Mutations in a three-helix minibinder against a Chloroflexota pentapeptide repeat protein

The target is a pentapeptide repeat-containing protein from Chloroflexota, and the sequence here may be just one domain of it.

Target sequence: MANPKHLAMLASGKNLWNKWRREFPDVQALEPDLHGADLRNVNLHGIDLHGADLTETNLQGADLSYANLIEADLRNARLSGVDLSDANLYKARLHWADLHNANLCHTNLVRADFSNADLRGADLSGADMNRTITDNAKFDESYQPGGEHGKVAPQKSQDTREKKPVGAGA

Starting binder: MSVEEIKKQIYKWEQEAEKLAREGKKAEAAELLEKIQKLGDEVIDILFDPANKELFESFVQLALKVKQVITAN

Folding the sequences together gives this model.
Amino acid sequence: MANPKHLAMLASGKNLWNKWRREFPDVQALEPDLHGADLRNVNLHGIDLHGADLTETNLQGADLSYANLIEADLRNARLSGVDLSDANLYKARLHWADLHNANLCHTNLVRADFSNADLRGADLSGADMNRTITDNAKFDESYQPGGEHGKVAPQKSQDTREKKPVGAGA
Amino acid sequence: MSVEEIKKQIYKWEQEAEKLAREGKKAEAAELLEKIQKLGDEVIDILFDPANKELFESFVQLALKVKQVITAN
């Protein structure tokens, strides 16, 4: 369950959120708790969500372009149709995330973990997938591991922080 | 805008939010949230002034209330 104060800050708008995150040292170290939040189609362009708990969030169709998602926890998040272009997902956890048709163009995916994620229809053009973990991830038939420009082969996981799907199952 | 003008606007929007919640008007709530966020951008330094902590709290609680109308089942 998301922290109500964090939800209230986010609902107030991305610019208030970013000022709160970036200009207060004790807030810069926080891991915002947005677990299970409904963020469909919201404009979060350039938002600072580093280290945030976004597990089980609904981010379908949201604009997260240029977002800072370094070490964010996105396990089981619904991200279909999300715009993550130019976002920083360095070391982000995306286990079991639904990324159908996501825009991941020019995204920093270095050491991100997509184990069991669904990436069918996602656009990975220009993404940096150095040491990205994709164990059991689903890709389009046209996806070519080890290819050029955002189609590079994912690297085997060095991250042991695995978590089983929450609410998976009937 | 002065602190007093912001307080009056928050009060007006709180009443509008309660009406929208009772009537389930999600699209109007989304429009209201955009207006709230725009005001927040315009008066951001007033909101973060330590002298205005009560104003800040009222503002963020209004935004949350309106967001909850948008996401209600």
């Amino acid at each position: 369950m998301a922290n109500p104060k964090h939800l209230a800050m986010l609902a107030s708008g991305k610019n208030l959120w970013n000022k709160w995150r970036r200009e207060f040292p004790d807030v810069q170290a926080l891991e915002p708790d947005l677990h299970g939040a409904d963020l469909r189609n919201v404009n979060l362009h350039g938002i600072d969500l580093h280290g945030a708990d976004l597990t089980e969030t609904n981010l379908q169709g949201a604009d997260l372009s240029y977002a800072n998602l370094i070490e964010a926890d996105l396990r089981n998040a619904r991200l279909s149709g999300v715009d993550l272009s130019d976002a920083n997902l360095y070391k982000a956890r995306l286990h079991w995330a639904d990324l159908h048709n996501a825009n991941l163009c020019h995204t920093n995916l270095v050491r991100a973990d997509f184990s069991n994620a669904d990436l069918r229809g996602a656009d990975l053009s220009g993404a940096d997938m150095n040491r990205t973990i994709t164990d059991n991830a689903k890709f389009d038939e046209s996806y070519q591991p080890g290819g050029e420009h955002g189609k590079v082969a994912p690297q085997k996981s060095q991250d042991t922080r695995e978590k089983k799907p929450v609410g998976a199952g009937a | 805008m002065s602190v007093e003008e912001i307080k009056k606007q928050i009060y007006k929007w709180e009443q509008e939010a309660e009406k929208l919640a009772r009537e389930g008007k999600k699209a109007e709530a989304a429009e209201l949230l955009e207006k709230i966020q725009k005001l927040g951008d315009e008066v951001i330094d007033i909101l973060f002034d330590p002298a205005n902590k009560e104003l800040f709290e009222s503002f963020v609680q209004l935004a949350l209330k309106v967001k909850q109308v948008i996401t209600a089942n």

Every structure and every binding outcome below was computed, none was measured, so whether any of these designs really binds is unknown.

Round 1 puts four mutations into helix 2 of the binder: L33I, Q37K, G40M and F48M. In the starting design, which is the first reference, L33 and G40 only graze the target's A11 and L16. Q37 does more, with its side chain hydrogen bonding to the backbone of the target's A11 and resting against S12 and G13. F48 is the big one, an aromatic ring set against the target's L16, K19, W20 and F24. L33I, Q37K, G40M and F48M together in the binder are expected to lower affinity for the target by a wide margin. The reference stays. The model no longer settles on a placement for the binder, so there are no new contacts to read. Losing the aromatic ring at 48 may be part of it, but with four changes at once, none can be blamed alone.

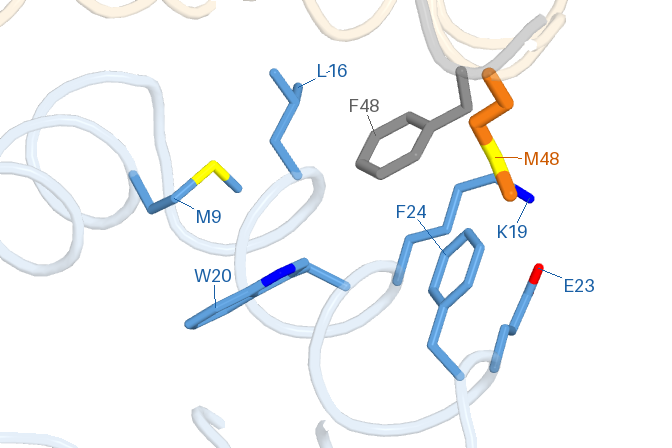
F48M in close-up, laid onto the earlier design's pose, with the old side chain gray, the new one orange and the target's residues, including L16, K19, W20 and F24, blue. Throughout, dashed lines are the polar contacts of just the one model drawn; the text counts only contacts that most of the models share.

Round 2 is a single mutation, T71R, in the loop at the binder's C-terminal end. T71 is a small polar residue that sits against the target's D38. Where T71R is made, this binder's predicted affinity slips badly, and the reference is unchanged. The binding pose is lost in the model. That's awkward to explain, because arginine is positive and D38 is negative, so simple charge matching would have favored the swap. The contacts give no reason here.

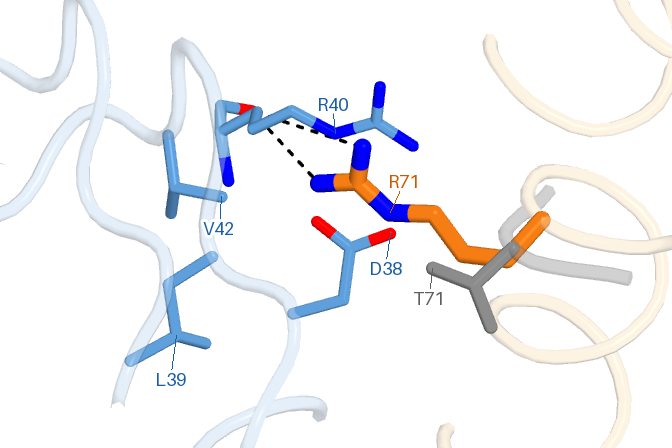
T71R in close-up, with the target's D38, L39, R40 and V42.

Round 3 changes K7N in helix 1, V43L and I44E in helix 2, and K53E in helix 3. Three of those binder residues, K7, V43 and K53, have no steady contact with the target. I44 does: it's a greasy side chain lying against the target's L16 and K19. Incorporating K7N, V43L, I44E and K53E will, by the prediction, reduce affinity sharply, so the reference carries on as it was. No dependable pose comes out. The likeliest contributor is I44E, since it puts a charged group where a hydrophobic one met L16, though the other three came along with it.

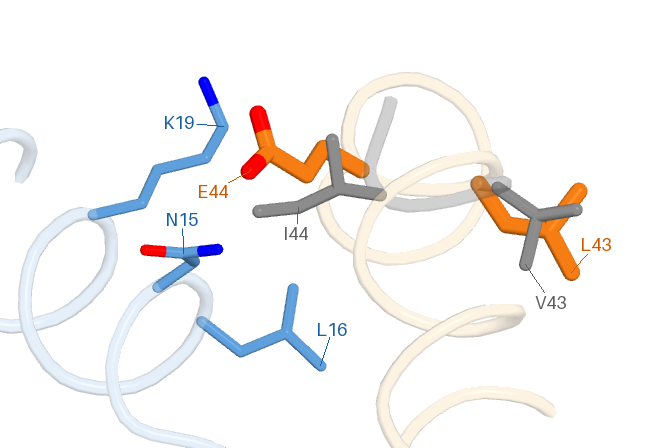
I44E and V43L in close-up, with the target's N15, L16 and K19.

Round 4 pairs F48L in helix 2 with K67R in helix 3. F48 is the aromatic residue against the target's L16, K19, W20 and F24. K67 lies against the target's A11, and its side chain hydrogen bonds to the backbone of D38. F48L plus K67R in the binder is expected to lower affinity for the target, plainly but not drastically. The reference stays. This time the pose holds, so we can compare. L48 keeps L16, K19 and F24 but loses W20. R67 keeps what K67 had and adds the target's L7, while the binder's F56 picks up L16. The lost contact with W20 is a plausible cause, as leucine is smaller and has no ring, but the pair wasn't separated.

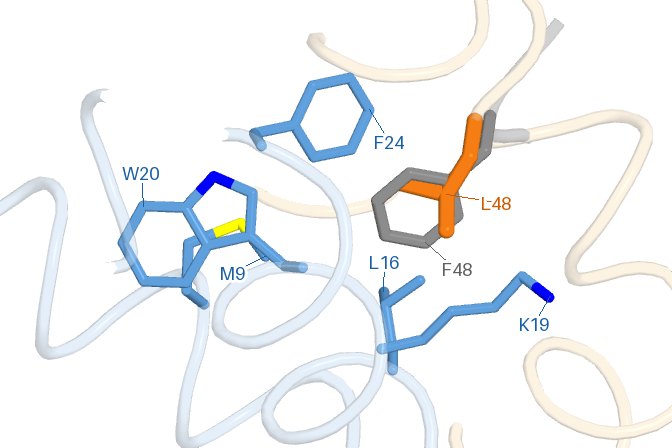
F48L in close-up, with the target's M9, L16, K19, W20 and F24.

Round 5 is D41N, alone, in helix 2. D41 hydrogen bonds to the target's N15 and rests against it. The mutation keeps nearly the same size and shape but removes a negative charge. Where D41N is made, this binder's predicted affinity slips a long way, and the reference doesn't move. The model gives no trustworthy pose. Asparagine can hydrogen bond too, and N15 is neutral, so the contacts don't say why so small a change should cost so much.

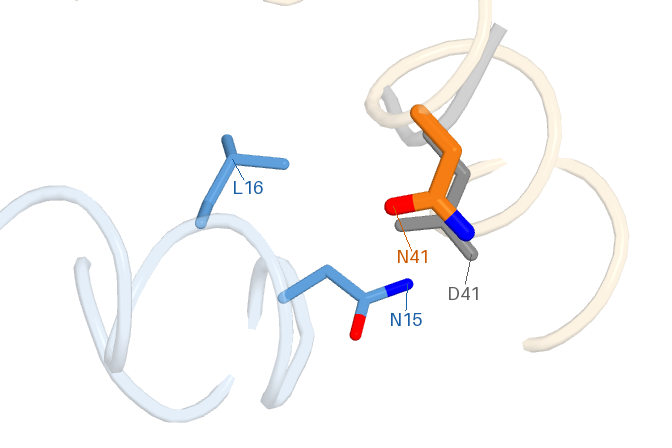
D41N in close-up, with the target's N15 and L16.

Round 6 brings L33F and I44D in helix 2 with F56S and F59V in helix 3. L33 grazes the target's A11, and I44 covers L16 and K19. F56 sits on the target's M9, and F59 on S12 and L16. Incorporating L33F, I44D, F56S and F59V will, as modelled, reduce affinity heavily. The reference is kept, and the placement falls apart. Three of the four mutations shrink or charge a hydrophobic side chain that was touching the target, which probably strips away much of the greasy contact. Which one matters most can't be told from this.

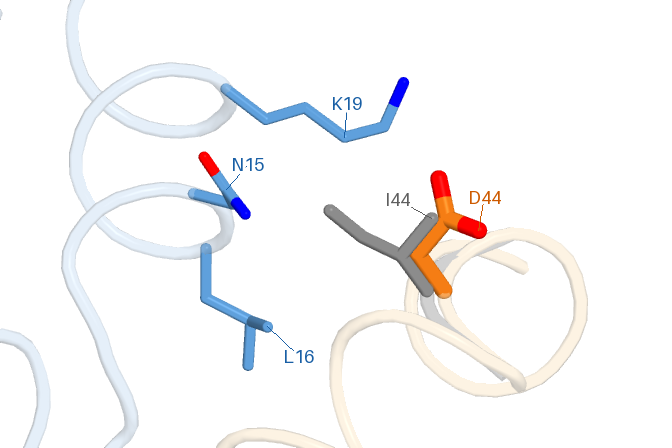
I44D in close-up, laid onto the earlier design's pose, with the target's N15, L16 and K19.

Round 7 is D45Q, another single mutation in helix 2. D45 forms a salt bridge with the target's K19. Glutamine is still polar and a bit longer, but it's neutral. D45Q in the binder is expected to lower affinity for the target, and by a lot, so the reference remains the starting design. No reliable pose survives. The simplest reading is charge: glutamine can't make a salt bridge with K19, and nothing else changed in this round.

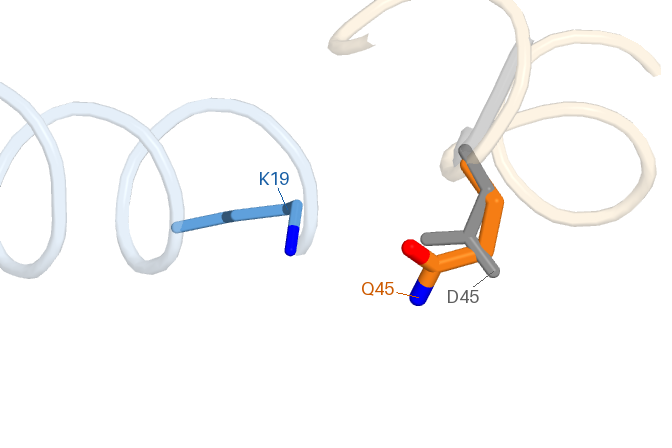
D45Q in close-up, with the target's K19.

Round 8 joins V60T in helix 3 with T71R in the end loop. V60 touches the target's A8, and T71 touches D38. T71R is the same mutation as in round 2, now with company. Where V60T and T71R are made together, this binder's predicted affinity climbs, and this design becomes the new reference. T60 still sits on A8. R71 now reaches both D38 and R40, and its side chain hydrogen bonds to the backbone of R40, even though that puts two positive charges near each other. The extra contacts probably help, but T71R failed alone, so the gain belongs to the pair. V60T hasn't been tried by itself, and its own contact doesn't explain the difference.

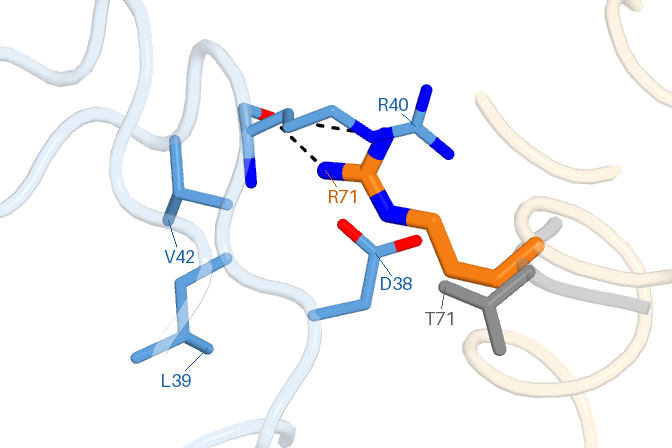
T71R in close-up, with the target's D38, L39, R40 and V42.

Round 9 builds on that new reference with I44V and L47Q in helix 2, and F56P and L64R in helix 3. I44 lies on the target's L16 and K19, and L47 just brushes L16. F56 rests on M9, and L64 on L7 and A8. Incorporating I44V, L47Q, F56P and L64R will, on the computed ranking, reduce affinity severely. The reference holds. The pose is gone, and there's more than one likely culprit: proline tends to disrupt a helix, and L64R puts a charge where leucine met hydrophobic residues. The round can't sort them out.

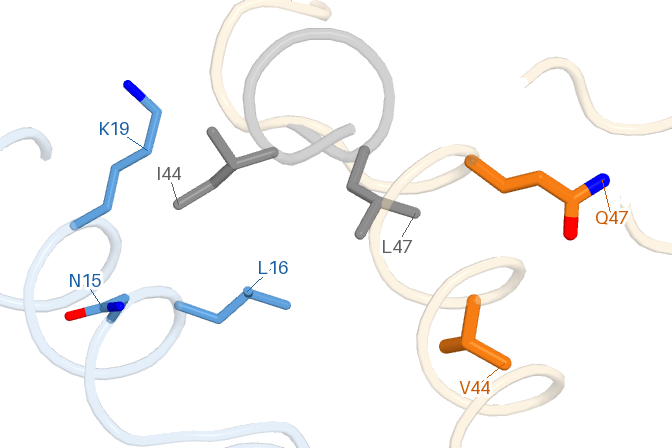
I44V and L47Q in close-up, laid onto the earlier design's pose, with the target's N15, L16 and K19.

Round 10 changes F48N in helix 2 and Q61I in helix 3. F48 still covers the target's L16, K19, W20 and F24, while Q61 has only a fleeting contact with A8. F48N with Q61I in the binder is expected to lower affinity for the target by a large amount, and the reference stays put. The model can't place the binder with any certainty. F48N looks the more costly of the two, because it swaps a large aromatic group for a small polar one against a mostly hydrophobic patch, but that's an inference.

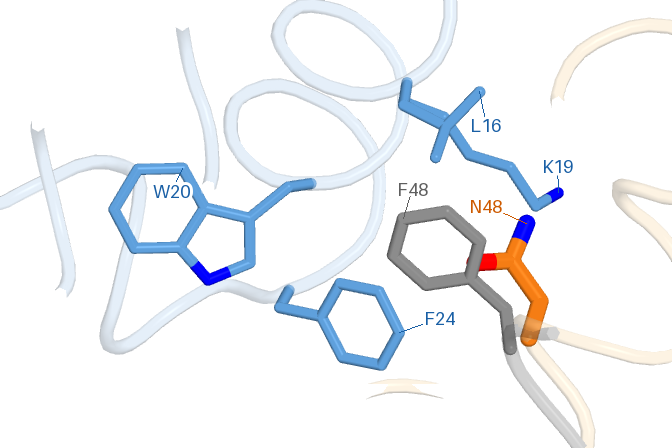
F48N in close-up, laid onto the earlier design's pose, with the target's L16, K19, W20 and F24.

Round 11 returns to D41N, now on the reference that carries T60 and R71. D41 has the same role as before, a hydrogen bond to the target's N15 plus close packing against it. Where D41N is made here, this binder's predicted affinity slips far down, and the reference is unchanged. Unlike in round 5, the pose is readable, and N41 makes the same hydrogen bond and the same packing as D41 did. So the listed contacts don't explain the drop.

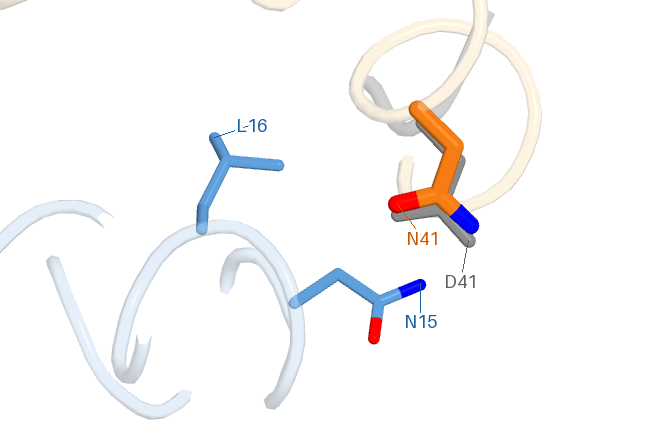
D41N in close-up on the updated reference, with the target's N15 and L16.

Round 12 combines G40F in helix 2 with R71E in the end loop. G40 barely meets the target's L16. R71 lies against D38 and R40 and hydrogen bonds to the backbone of R40. Incorporating G40F and R71E will, by the prediction, reduce affinity greatly, so the reference is kept. No clear pose is left. R71E puts a negative charge near the negative D38, which should repel. G40F adds a bulky ring where there was no side chain at all, and that may also be hard to fit. Either could be responsible.

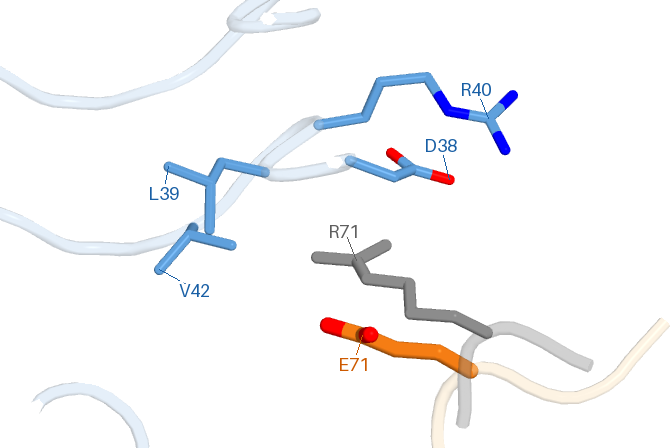
R71E in close-up, with the target's D38, L39, R40 and V42.

Round 13 makes two quiet-looking mutations in helix 2, I44L and L47V. I44 is the one against the target's L16 and K19, and L47 sits at the edge of L16. Both positions stay hydrophobic. I44L and L47V in the binder are expected to lower affinity for the target, again by a wide margin, and the reference stands. The placement is lost. Polarity and charge haven't changed, so the fit of the side chains is about the only thing left to suspect, and the contacts don't confirm it.

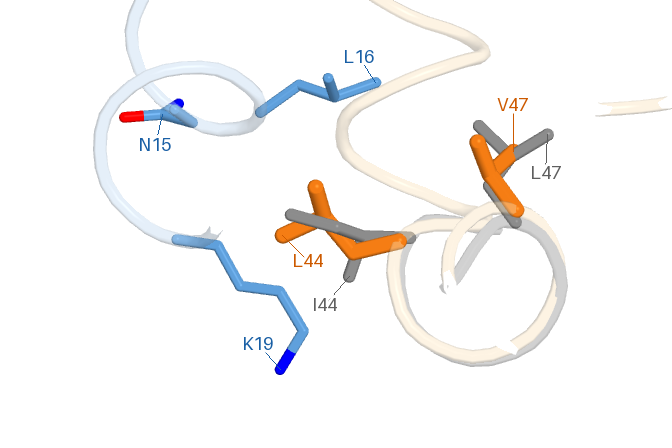
I44L and L47V in close-up, with the target's N15, L16 and K19.

Round 14 is A72P, next to R71 in the end loop. A72 has no steady contact with the target. Where A72P is made, this binder's predicted affinity climbs, and the mutation is carried forward into a new reference. P72 has no steady contact with the target either, so nothing at the interface accounts for the gain. Proline does stiffen a backbone, and a steadier loop might help, but that's only a guess.

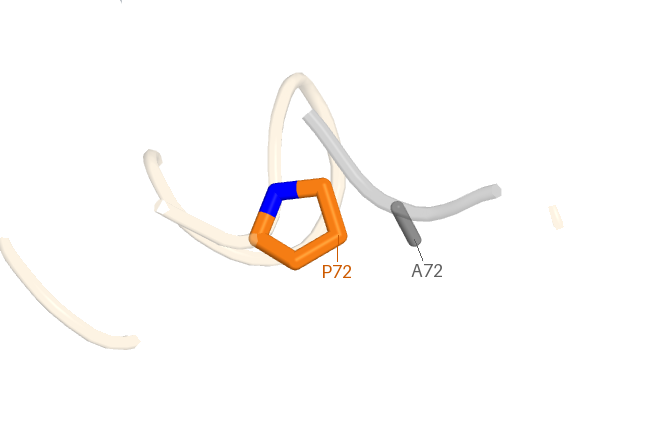
A72P in close-up, with the old binder laid onto the new pose and no target residue close enough to be drawn.

Round 15 tries D41N on this newest reference. D41 still hydrogen bonds to the target's N15 and rests on it. Incorporating D41N will, as computed, reduce affinity, a plain loss rather than a collapse, and the reference doesn't change. N41 once more keeps both the hydrogen bond and the packing. The loss is smaller than in rounds 5 and 11, so the cost of this mutation seems to depend on the rest of the binder. The contacts don't show why.

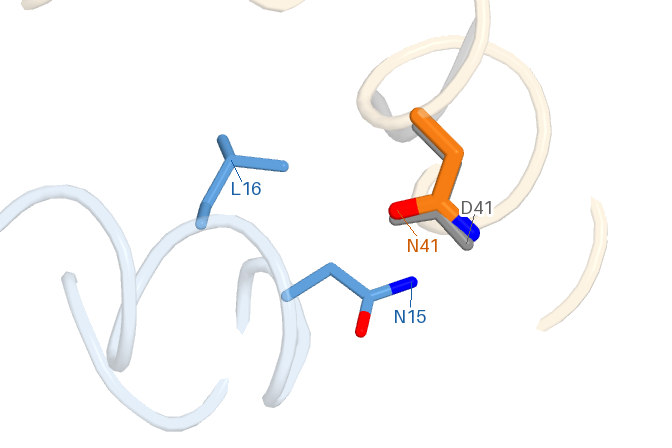
D41N in close-up on the newest reference, with the target's N15 and L16.

Round 16 is Q37P in helix 2. The side chain of Q37 hydrogen bonds to the backbone of the target's A11, and it also packs against S12 and G13. Q37P in the binder is expected to lower affinity for the target, to a plain degree, and the reference remains. P37 still touches S12 and G13, but the hydrogen bond to A11 is gone, and over in the loop the binder's R71 no longer rests on R40. The missing hydrogen bond is the likely reason, since proline's side chain has no polar group to replace it.

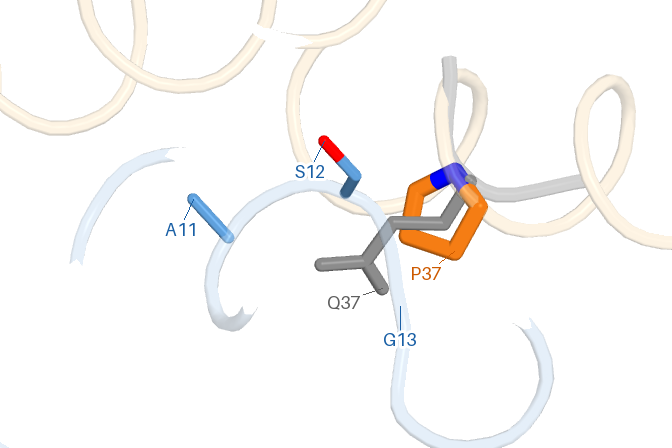
Q37P in close-up, with the target's A11, S12 and G13.

Round 17 takes D41N and F48L in helix 2 with F56L and L64K in helix 3. Their old partners on the target are N15 for D41, then L16, K19, W20 and F24 for F48, M9 for F56, and L7 and A8 for L64. Where D41N, F48L, F56L and L64K are made, this binder's predicted affinity slips drastically, and the reference is kept. The pose doesn't hold. Putting a charged lysine against L7 and A8 is a likely part of the trouble, as is the loss of the ring at 48, but the four weren't tested apart.

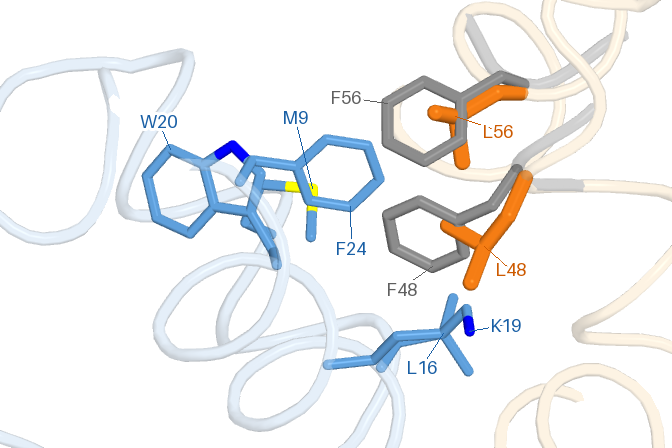
F48L and F56L in close-up, laid onto the earlier design's pose, with the target's M9, L16, K19, W20 and F24.

Round 18 makes I10V in helix 1, D41N in helix 2, and F56M and K67F in helix 3. I10 has no steady contact with the target. D41 holds N15, F56 sits on M9, and K67 at this stage packs only on A11. Incorporating I10V, D41N, F56M and K67F will, by the prediction, boost affinity, and this design becomes the reference. N41 and M56 keep the contacts of the residues they replace. F67 keeps A11 and adds the target's L39 and V42. T60 gains M9, and P72 now packs on R40 and hydrogen bonds to it through its own backbone. R71 gives up its salt bridge with D38 and its packing on R40. The new hydrophobic contacts of F67 are the likeliest source of the gain, but the four mutations arrived together, and D41N had lost each time it was made alone.

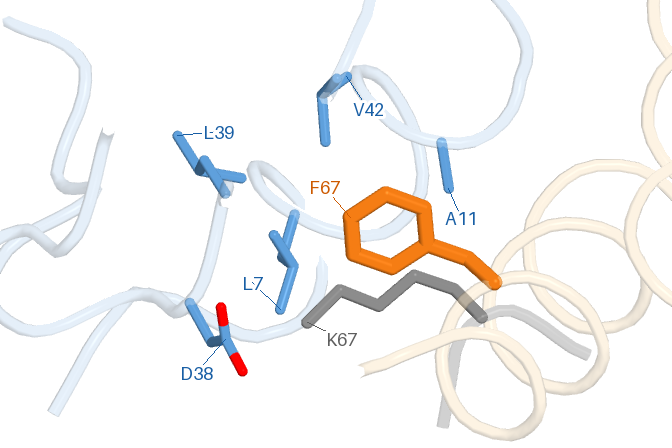
K67F in close-up, with the target's L7, A11, D38, L39 and V42.

That last design is the best overall, and it's predicted to bind far better than the starting one. It carries I10V, D41N, F56M, V60T, K67F, T71R and A72P.

Final binder: MSVEEIKKQVYKWEQEAEKLAREGKKAEAAELLEKIQKLGNEVIDILFDPANKELMESFTQLALKVFQVIRPN

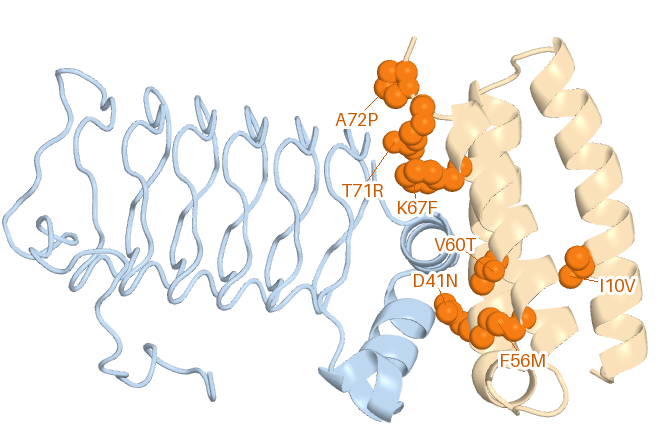
The whole final complex, with the target pale blue, the binder pale orange and the side chains that differ from the start shown as orange spheres.

So what does this target want from a binder, going by the predictions? On helix 2, they favor a large aromatic at 48 against the target's L16, K19, W20 and F24. Leucine, methionine and asparagine all lost there, though always alongside other mutations. Position 44 wants a hydrophobic side chain on L16 and K19, and isoleucine is the safe choice: glutamate, aspartate, valine and leucine all sat in losing combinations. Position 45 should stay negative to pair with K19, and 37 should keep a side chain that can hydrogen bond to the backbone of A11. At 41, a residue that hydrogen bonds to N15 is needed. Aspartate is safer by itself, while asparagine is tolerated in the final combination.

On helix 3, keep 56, 59 and 64 hydrophobic, facing M9, S12 and L16, and L7 and A8. Methionine works at 56 in the final design, while charge at 64 appeared only in losing sets. A63, which was never varied, packs on A11 and S12, and threonine at 60 is accepted. Phenylalanine at 67 looks good for reaching L39 and V42. In the end loop, arginine at 71 and proline at 72 are favored near D38 and R40, but the arginine helped only once V60T came with it.

Avoid charges against the hydrophobic patch, a negative residue near D38, and proline inside the helices that face the target. And don't trust a mutation just because it looks conservative or keeps its contacts: D41N shows that the same change can fare differently as the rest of the binder changes.